# Shaping a nanobody against an addiction module antitoxin

The target is an addiction module antitoxin from Cyanobacteriota.

Target sequence: MPNESPLVNIDLSPESKRNLRDLAKRYRNIRSDIEPVIEQIQVGDFIGDRISGLGEEYRIYKVRVKNSNIQKGKSGGYRLIYQVESPTSVLLLTIYSKSDQEDLTANDILDIINQV

Starting nanobody, numbered sequentially along the chain: DVQLVESGGGLVQAGGSLRLSCAASGFTIGTSRMYWGRQAPGKGREWVSFIASTGGPTAYASSVKGRFTISRDNAKNTLYLQMNNLKPEDTALYYCAKLGGFFTIEPDSWGQGTQVTVSS

Here is the predicted structure of the unmutated complex.
């Protein structure tokens, strides 16, 4: 067994755990839809758009993920927000469906961080 | 029970090629995150290559990128590592591993390994 994996560890915030559970009840393919993103992050490819307006100490990214459970041509993909805590540690802050809510503001994200 | 059995190692001259196989039983390889690791004499273990459960993302240690290719054959439940342009520093015991749950990076199963020896 390797003493240390070069893969990035991903922890889930309480909000992410709750939201993922709730979304899975409606969209049975959510785990397979987000899996490629999770696996890219795990190999150290911090994909997505970095969220500005949060200060330099917060490396936070947003990733848009297709929702394979909705009809072709409809909007409603997932948004996955994660924080890079170190080169080997990431915290999944939240996940939501665009069909359920508008995109989060920087203040919304700070509120999530402060409750972690 | 999960078992992983590596084969295909041997002695090869520098610049040569080998293809390693990892036969899996007790689980479906095509839905698992898999990797190859290696351990050189007197050194710690290092990861070599990773293949995502979806088959899309692959990753390689910088020391082997461009020379090694990870792949799998789901019908045979077998993972492969094609090793080209081998160098003496590639000499190691090579093993395959299965990663655990969806978010974890900890292996939960390993093979005993197959020896690769590259002579200069």
């Amino acid at each position: 067994m390797p003493n240390e994996s070069p893969l990035v560890n991903i922890d889930l915030s309480p909000e992410s755990k709750r939201n993922l559970r709730d979304l899975a009840k409606r969209y049975r393919n959510i785990r397979s839809d987000i899996e490629p993103v999770i696996e890219q992050i795990q190999v150290g490819d911090f994909i997505g758009d970095r969220i500005s307006g949060l200060g330099e100490e917060y490396r936070i990214y947003k990733v848009r993920v297709k929702n394979s459970n909705i009809q072709k041509g409809k909007s409603g993909g997932y948004r996955l927000i994660y924080q890079v805590e170190s080169p080997t540690s990431v915290l999944l802050l939240t996940i939501y469906s665009k069909s359920d809510q508008e995109d989060l503001t920087a203040n919304d994200i700070l509120d999530i961080i402060n409750q972690v | 029970d999960v078992q992983l059995v590596e084969s295909g190692g041997g002695l090869v001259q520098a610049g040569g090629s080998l293809r390693l196989s990892c036969a899996a039983s007790g689980f479906t390889i095509g839905t698992s995150r898999m990797y190859w690791g290696r351990q050189a004499p007197g050194k710690g273990r290092e990861w070599v290559s990773f293949i995502a459960s979806t088959g899309g993302p692959t990753a390689y240690a910088s020391s082997v990128k461009g020379r090694f290719t990870i792949s799998r054959d789901n019908a045979k439940n077998t993972l492969y590592l094609q090793m080209n342009n081998l160098k003496p520093e590639d000499t190691a015991l090579y093993y395959c591993a299965k990663l655990g749950g969806f978010f974890t990076i900890e292996p939960d199963s390993w093979g005993q390994g197959t020896q690769v020896t590259v002579s200069s």

Nothing here is measured in a lab: a prediction model computes every structure, and its assessment of the interface decides each outcome.

## CDR3 and CDR1 at the target's helix

What does F102->L, in the binder's CDR3, do to the starting design?

Prediction: Binding is stronger, and this mutant becomes the parent, the design on which further substitutions are made. Phenylalanine rests against the target's helical residues R31, I34, E35 and I38. Leucine keeps all but R31 and adds a backbone hydrogen bond to target Q42.

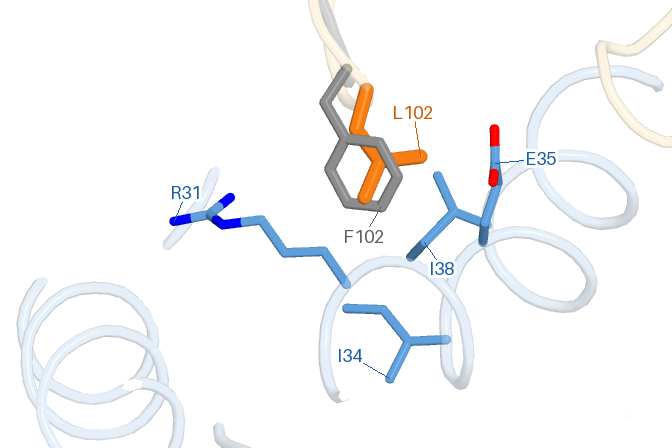
F102->L beside target R31, I34, E35 and I38, with the old side chain gray, the new one orange and target residues blue. The close-ups each come from a single predicted structure, whose polar contacts are dashed; the text counts only contacts that most of the models share.

How does R33->K, in CDR1, compare with this parent?

Prediction: The mutant binds more strongly, so K33 is carried forward. Like arginine, lysine lies against target E39 and hydrogen-bonds to Q42, while binder I105 gains contact with Q42. Either positive side chain suits the acidic E39, and the contacts do little to explain the preference.

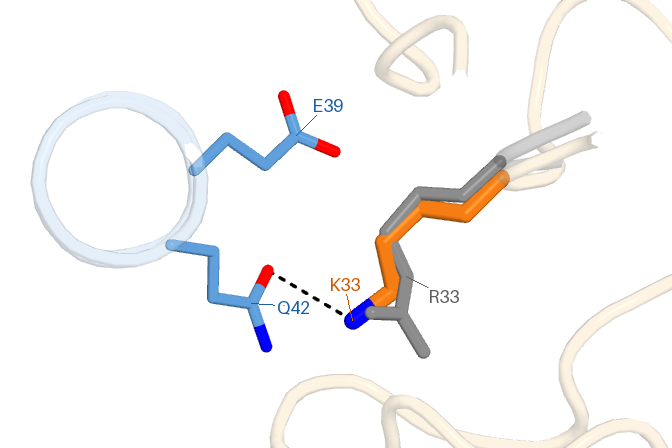
R33->K with target E39 and Q42.

## CDR3 between the helix and the N-terminal stretch

What follows from L102->F + T104->S + I105->N, all in CDR3?

Prediction: Binding weakens, and the parent stays. Binder I105 nestles against target L7, V8, N9 and Q42; asparagine still touches L7 but meets the others through hydrogen bonds. Binder residues 102 and 103 lose their backbone hydrogen bonds to Q42, which residue 104 only grazes in either form. No single substitution can be blamed from this mutant.

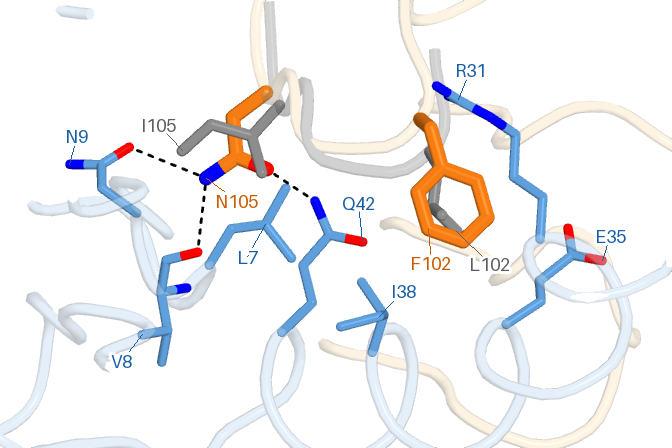
L102->F and I105->N among target L7, V8, N9, R31, E35, I38 and Q42.

And L102->F by itself?

Prediction: Binding is stronger, and F102 returns to the parent. It covers the same helical patch as leucine, without the backbone bond to target Q42. Binder R45 picks up target P2, while binder S53 and T54 lose hydrogen bonds to target E35 and E39, respectively. These contacts do not explain why the preference reverses with K33 present.

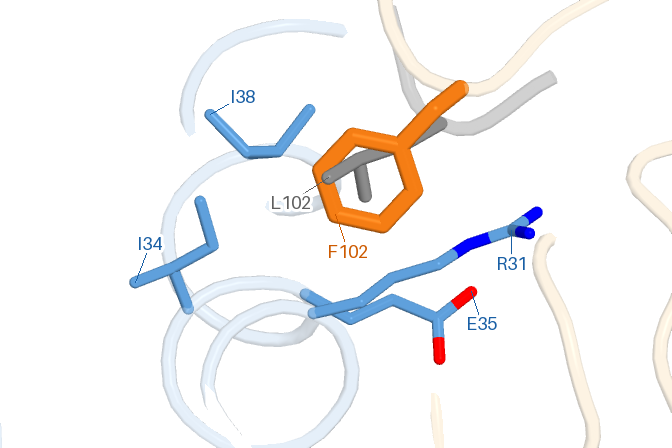
L102->F against target R31, I34, E35 and I38.

What happens when this parent receives I105->N alone?

Prediction: Binding is far weaker, so I105 is retained. Asparagine hydrogen-bonds to target N9 and the V8 backbone, but of isoleucine's packing against M1, L7, V8, N9 and Q42, only L7 remains. Binder K33 also lets go of target E39 and Q42, although S53 and T54 regain hydrogen bonds. The new polar contacts apparently cannot replace a fitted hydrophobic side chain.

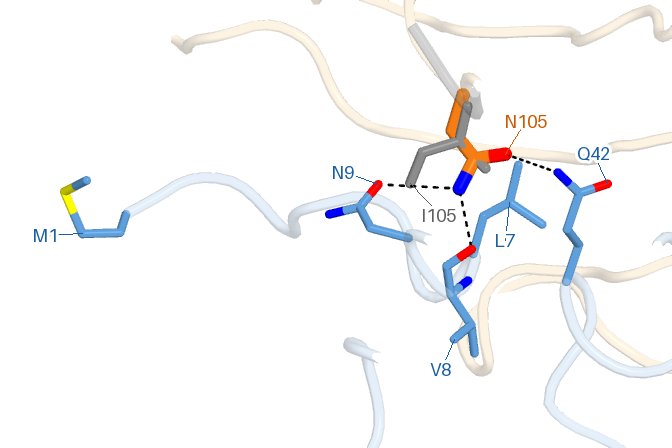
I105->N near target M1, L7, V8, N9 and Q42.

How does Y35->I + F102->L + T104->S, spanning CDR1 and CDR3, fare?

Prediction: The combination strengthens binding and becomes the parent. Binder Y35 touches target P2, whereas isoleucine finds no lasting partner. L102 restores the backbone bond to target Q42, and S104, like threonine, only brushes that residue. Binder S53 and T54 gain hydrogen bonds to target E35 and E39, while binder R45 loses a backbone bond to target N3. The gain belongs to the set as a whole.

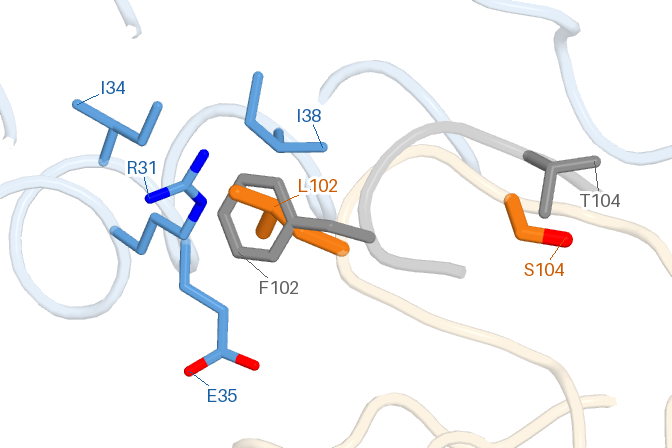
F102->L and T104->S with target R31, I34, E35 and I38.

With I35 and S104 in the binder, what does L102->F do?

Prediction: Binding comes out weaker, and leucine stays. Phenylalanine reaches the same helical residues but gives up the backbone bond to target Q42, and binder T54 replaces K33 in packing against target E39. That backbone bond also disappears where phenylalanine is favored, so the choice seems to depend on the surrounding binder sequence.

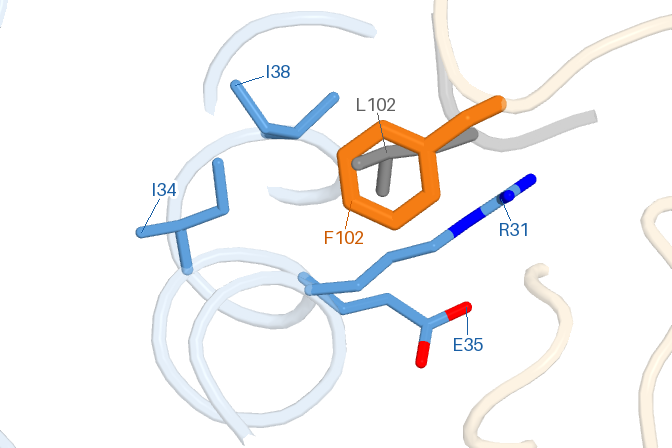
L102->F facing target R31, I34, E35 and I38.

## Across CDR1, CDR2 and CDR3

What is the effect of I29->V in CDR1?

Prediction: Binding is about the same, and the parent is kept. Neither side chain makes sustained contact with the target, so trimming a carbon probably removes nothing the interface uses.

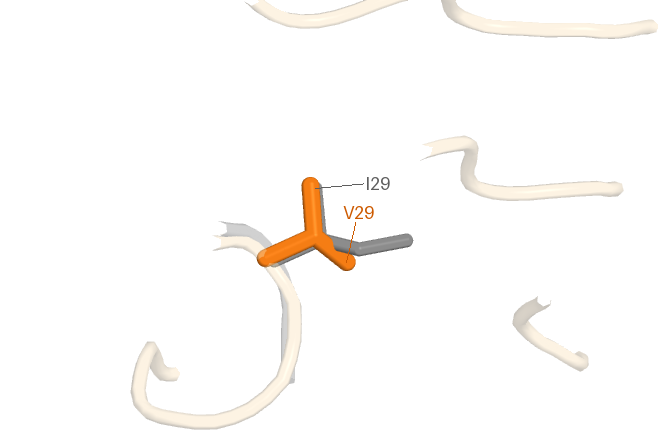
I29->V, with no target residue near enough to draw.

What about T54->S in CDR2?

Prediction: Binding hardly changes, and T54 remains. Serine preserves threonine's side-chain and backbone hydrogen bonds to target E39. Both residues carry a hydroxyl, and threonine's extra methyl group appears dispensable.

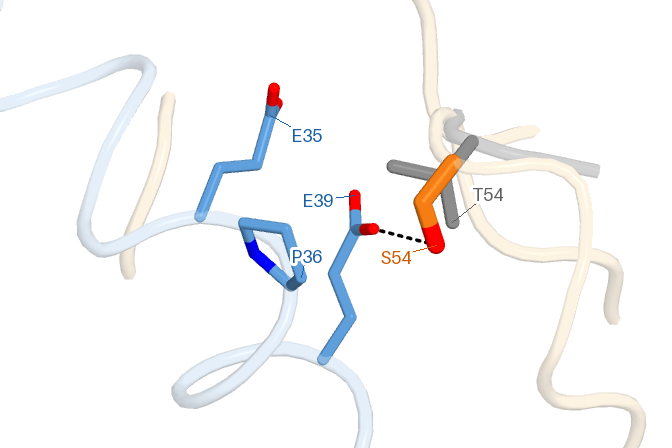
T54->S beside target E35, P36 and E39.

How does the binder respond to L99->I in CDR3?

Prediction: Binding holds roughly level, so the substitution is not adopted. Both isomers only skim target L7, which probably leaves their different branching little to act on.

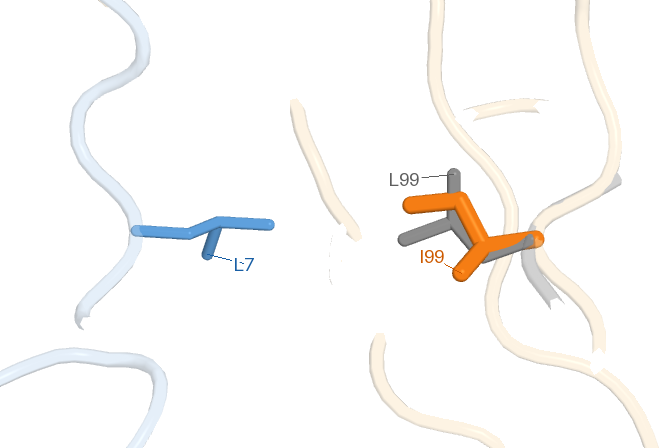
L99->I next to target L7.

What comes of S53->F + I105->F + P107->V, across CDR2 and CDR3?

Prediction: Binding is much weaker, and the parent stands. Binder S53 offers its hydroxyl to target E35 and E39; phenylalanine leans on these acids and keeps only the backbone bond to E39. Neighboring T54 loses its own backbone bond to E39. F105 loses target N9, and position 107 has no stable contact either way. Lost hydrogen bonds and added bulk are plausible causes that this mutant cannot separate.

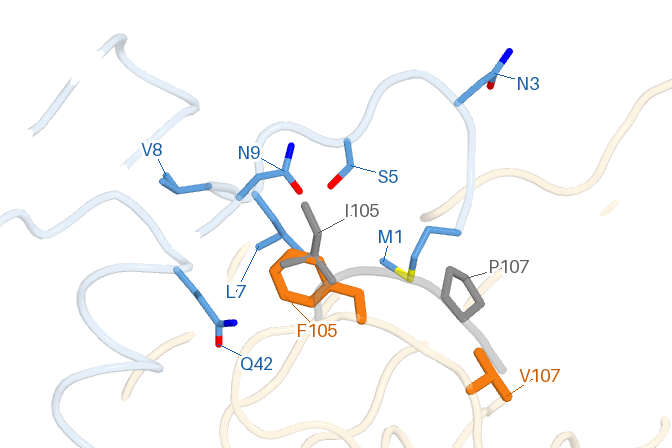
I105->F and P107->V with target M1, N3, S5, L7, V8, N9 and Q42.

Where does K33->E + S53->F + T54->R, in CDR1 and CDR2, lead?

Prediction: The mutant binds far more weakly and is set aside. Binder E33 places a negative charge near target E39, a likely repulsion, and lacks lysine's bond to Q42. F53 again removes the hydroxyl, and R54 abandons E39, merely brushing target S32. In CDR3, F103 and I105 lose their hold on target Q42, and I105 on N9 as well. Any of the substitutions could contribute.

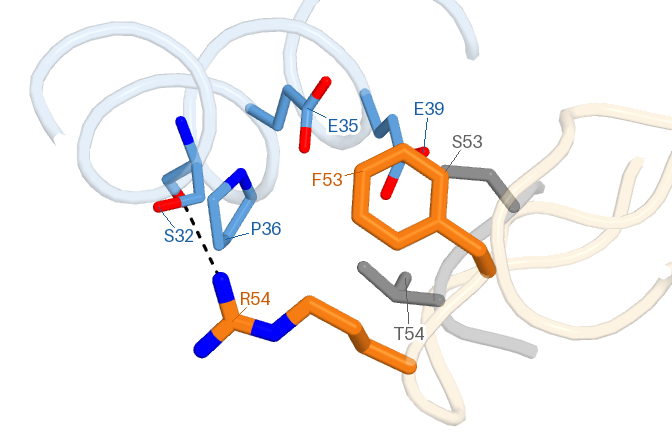
S53->F and T54->R near target S32, E35, P36 and E39.

How does S53->N in CDR2 perform alone?

Prediction: Binding is weaker, so S53 stays. Asparagine touches and hydrogen-bonds to target E35 and keeps the backbone bond to E39, but the side-chain bond to E39 disappears, as does binder K33's packing there. Serine's small hydroxyl seems better placed to bridge the glutamates.

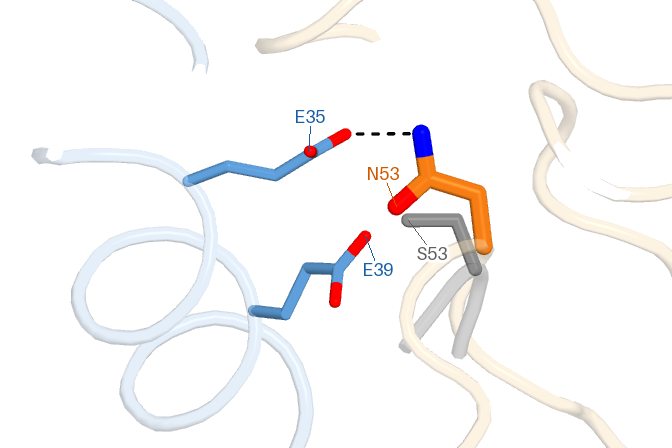
S53->N with target E35 and E39.

## The target's strand and neighboring helices

What does A52->M + L102->F + I105->N, in CDR2 and CDR3, produce?

Prediction: Binding weakens sharply, leaving the parent in place. Binder A52 touches target E39, and methionine extends to L7 and Q42 as well. F102 forfeits the backbone bond to Q42. N105 trades most of isoleucine's packing for hydrogen bonds to Q42 and the target backbone at L7 and V8. This agrees with the earlier N105 mutants, but methionine's own effect is unknown.

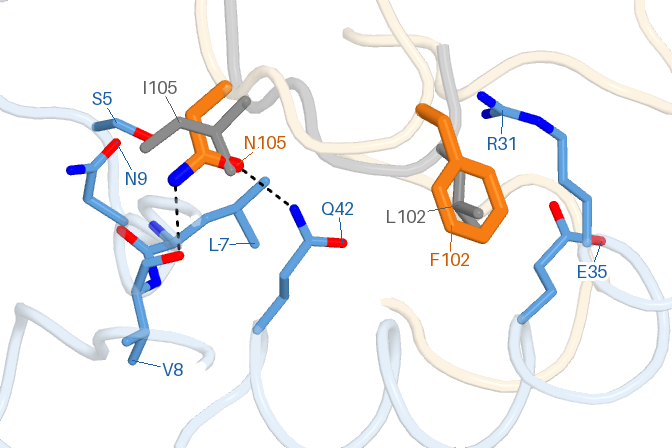
L102->F and I105->N among target S5, L7, V8, N9, R31, E35 and Q42.

What if CDR3 carries I105->Y?

Prediction: Binding is far weaker, and isoleucine is kept. Tyrosine still lies against target L7, V8 and Q42 and adds hydrogen bonds to Q42 and the V8 and I10 backbones. However, it loses N9, and binder F103 loses its backbone bond to Q42. The larger ring may disturb how the loop sits.

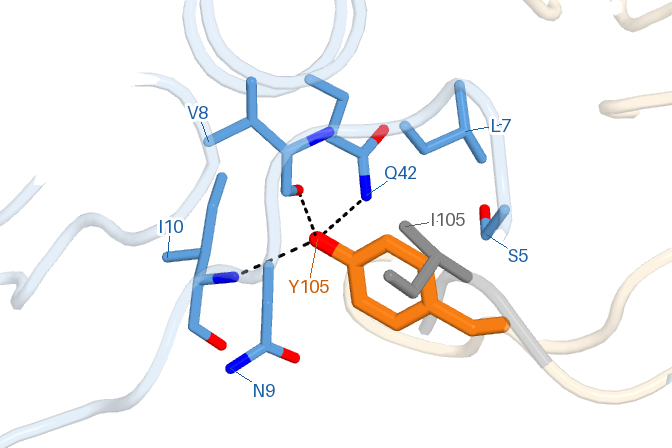
I105->Y beside target S5, L7, V8, N9, I10 and Q42.

How does F103->W in CDR3 compare?

Prediction: Binding is essentially unchanged, and F103 remains. Phenylalanine occupies a hydrophobic patch formed by target I10, L12, L20 and I38. Tryptophan keeps these contacts and the backbone bond to Q42, and also reaches I34 and L92. The patch evidently has room for a larger ring, though the wider contact brings no predicted gain.

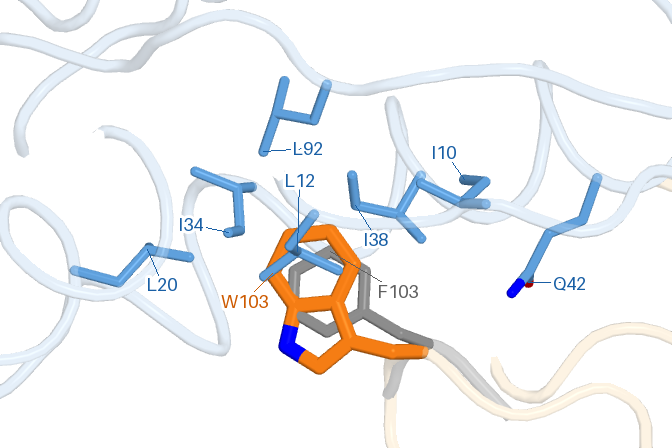
F103->W among target I10, L12, L20, I34, I38, Q42 and L92.

## The whole interface

The best design of the series carries R33->K + Y35->I + F102->L + T104->S. Its predicted binding is far stronger than the starting design's, and its interface is modelled with confidence.

Final sequence: DVQLVESGGGLVQAGGSLRLSCAASGFTIGTSKMIWGRQAPGKGREWVSFIASTGGPTAYASSVKGRFTISRDNAKNTLYLQMNNLKPEDTALYYCAKLGGLFSIEPDSWGQGTQVTVSS

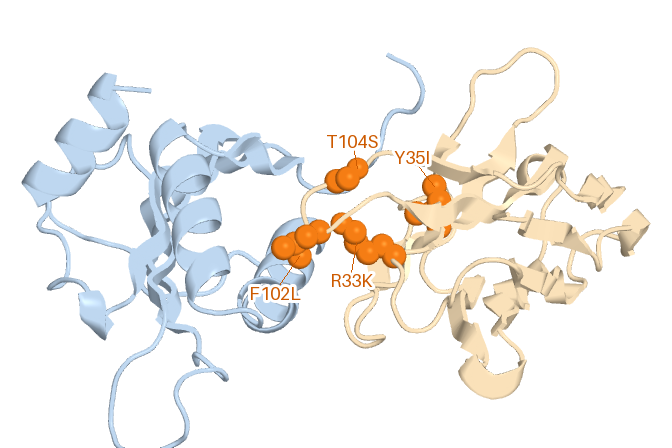
The final complex, with the target pale blue, the binder pale orange and side chains that differ from the start as orange spheres.

The predictions favor a hydrophobic CDR3. Binder position 103 suits phenylalanine or tryptophan against target I10, L12, L20 and I38, and position 105 suits isoleucine along L7, V8 and N9. Position 102 takes leucine or phenylalanine against the helix, with leucine preferred in the final sequence, where the backbones of 102 and 103 hydrogen-bond to target Q42.

Around the target's acidic E35 and E39, the predictions favor lysine at binder position 33, serine at 53 and threonine or serine at 54. Binder W47, F50, A52 and P57 add packing around target S5 to L7, E39, Q40 and V43, though none is varied alone. They argue against asparagine or tyrosine at 105 and asparagine at 53. Less certainly, because these appear only in combinations, they also suggest avoiding a negative charge at 33, arginine at 54 and phenylalanine at 53 or 105.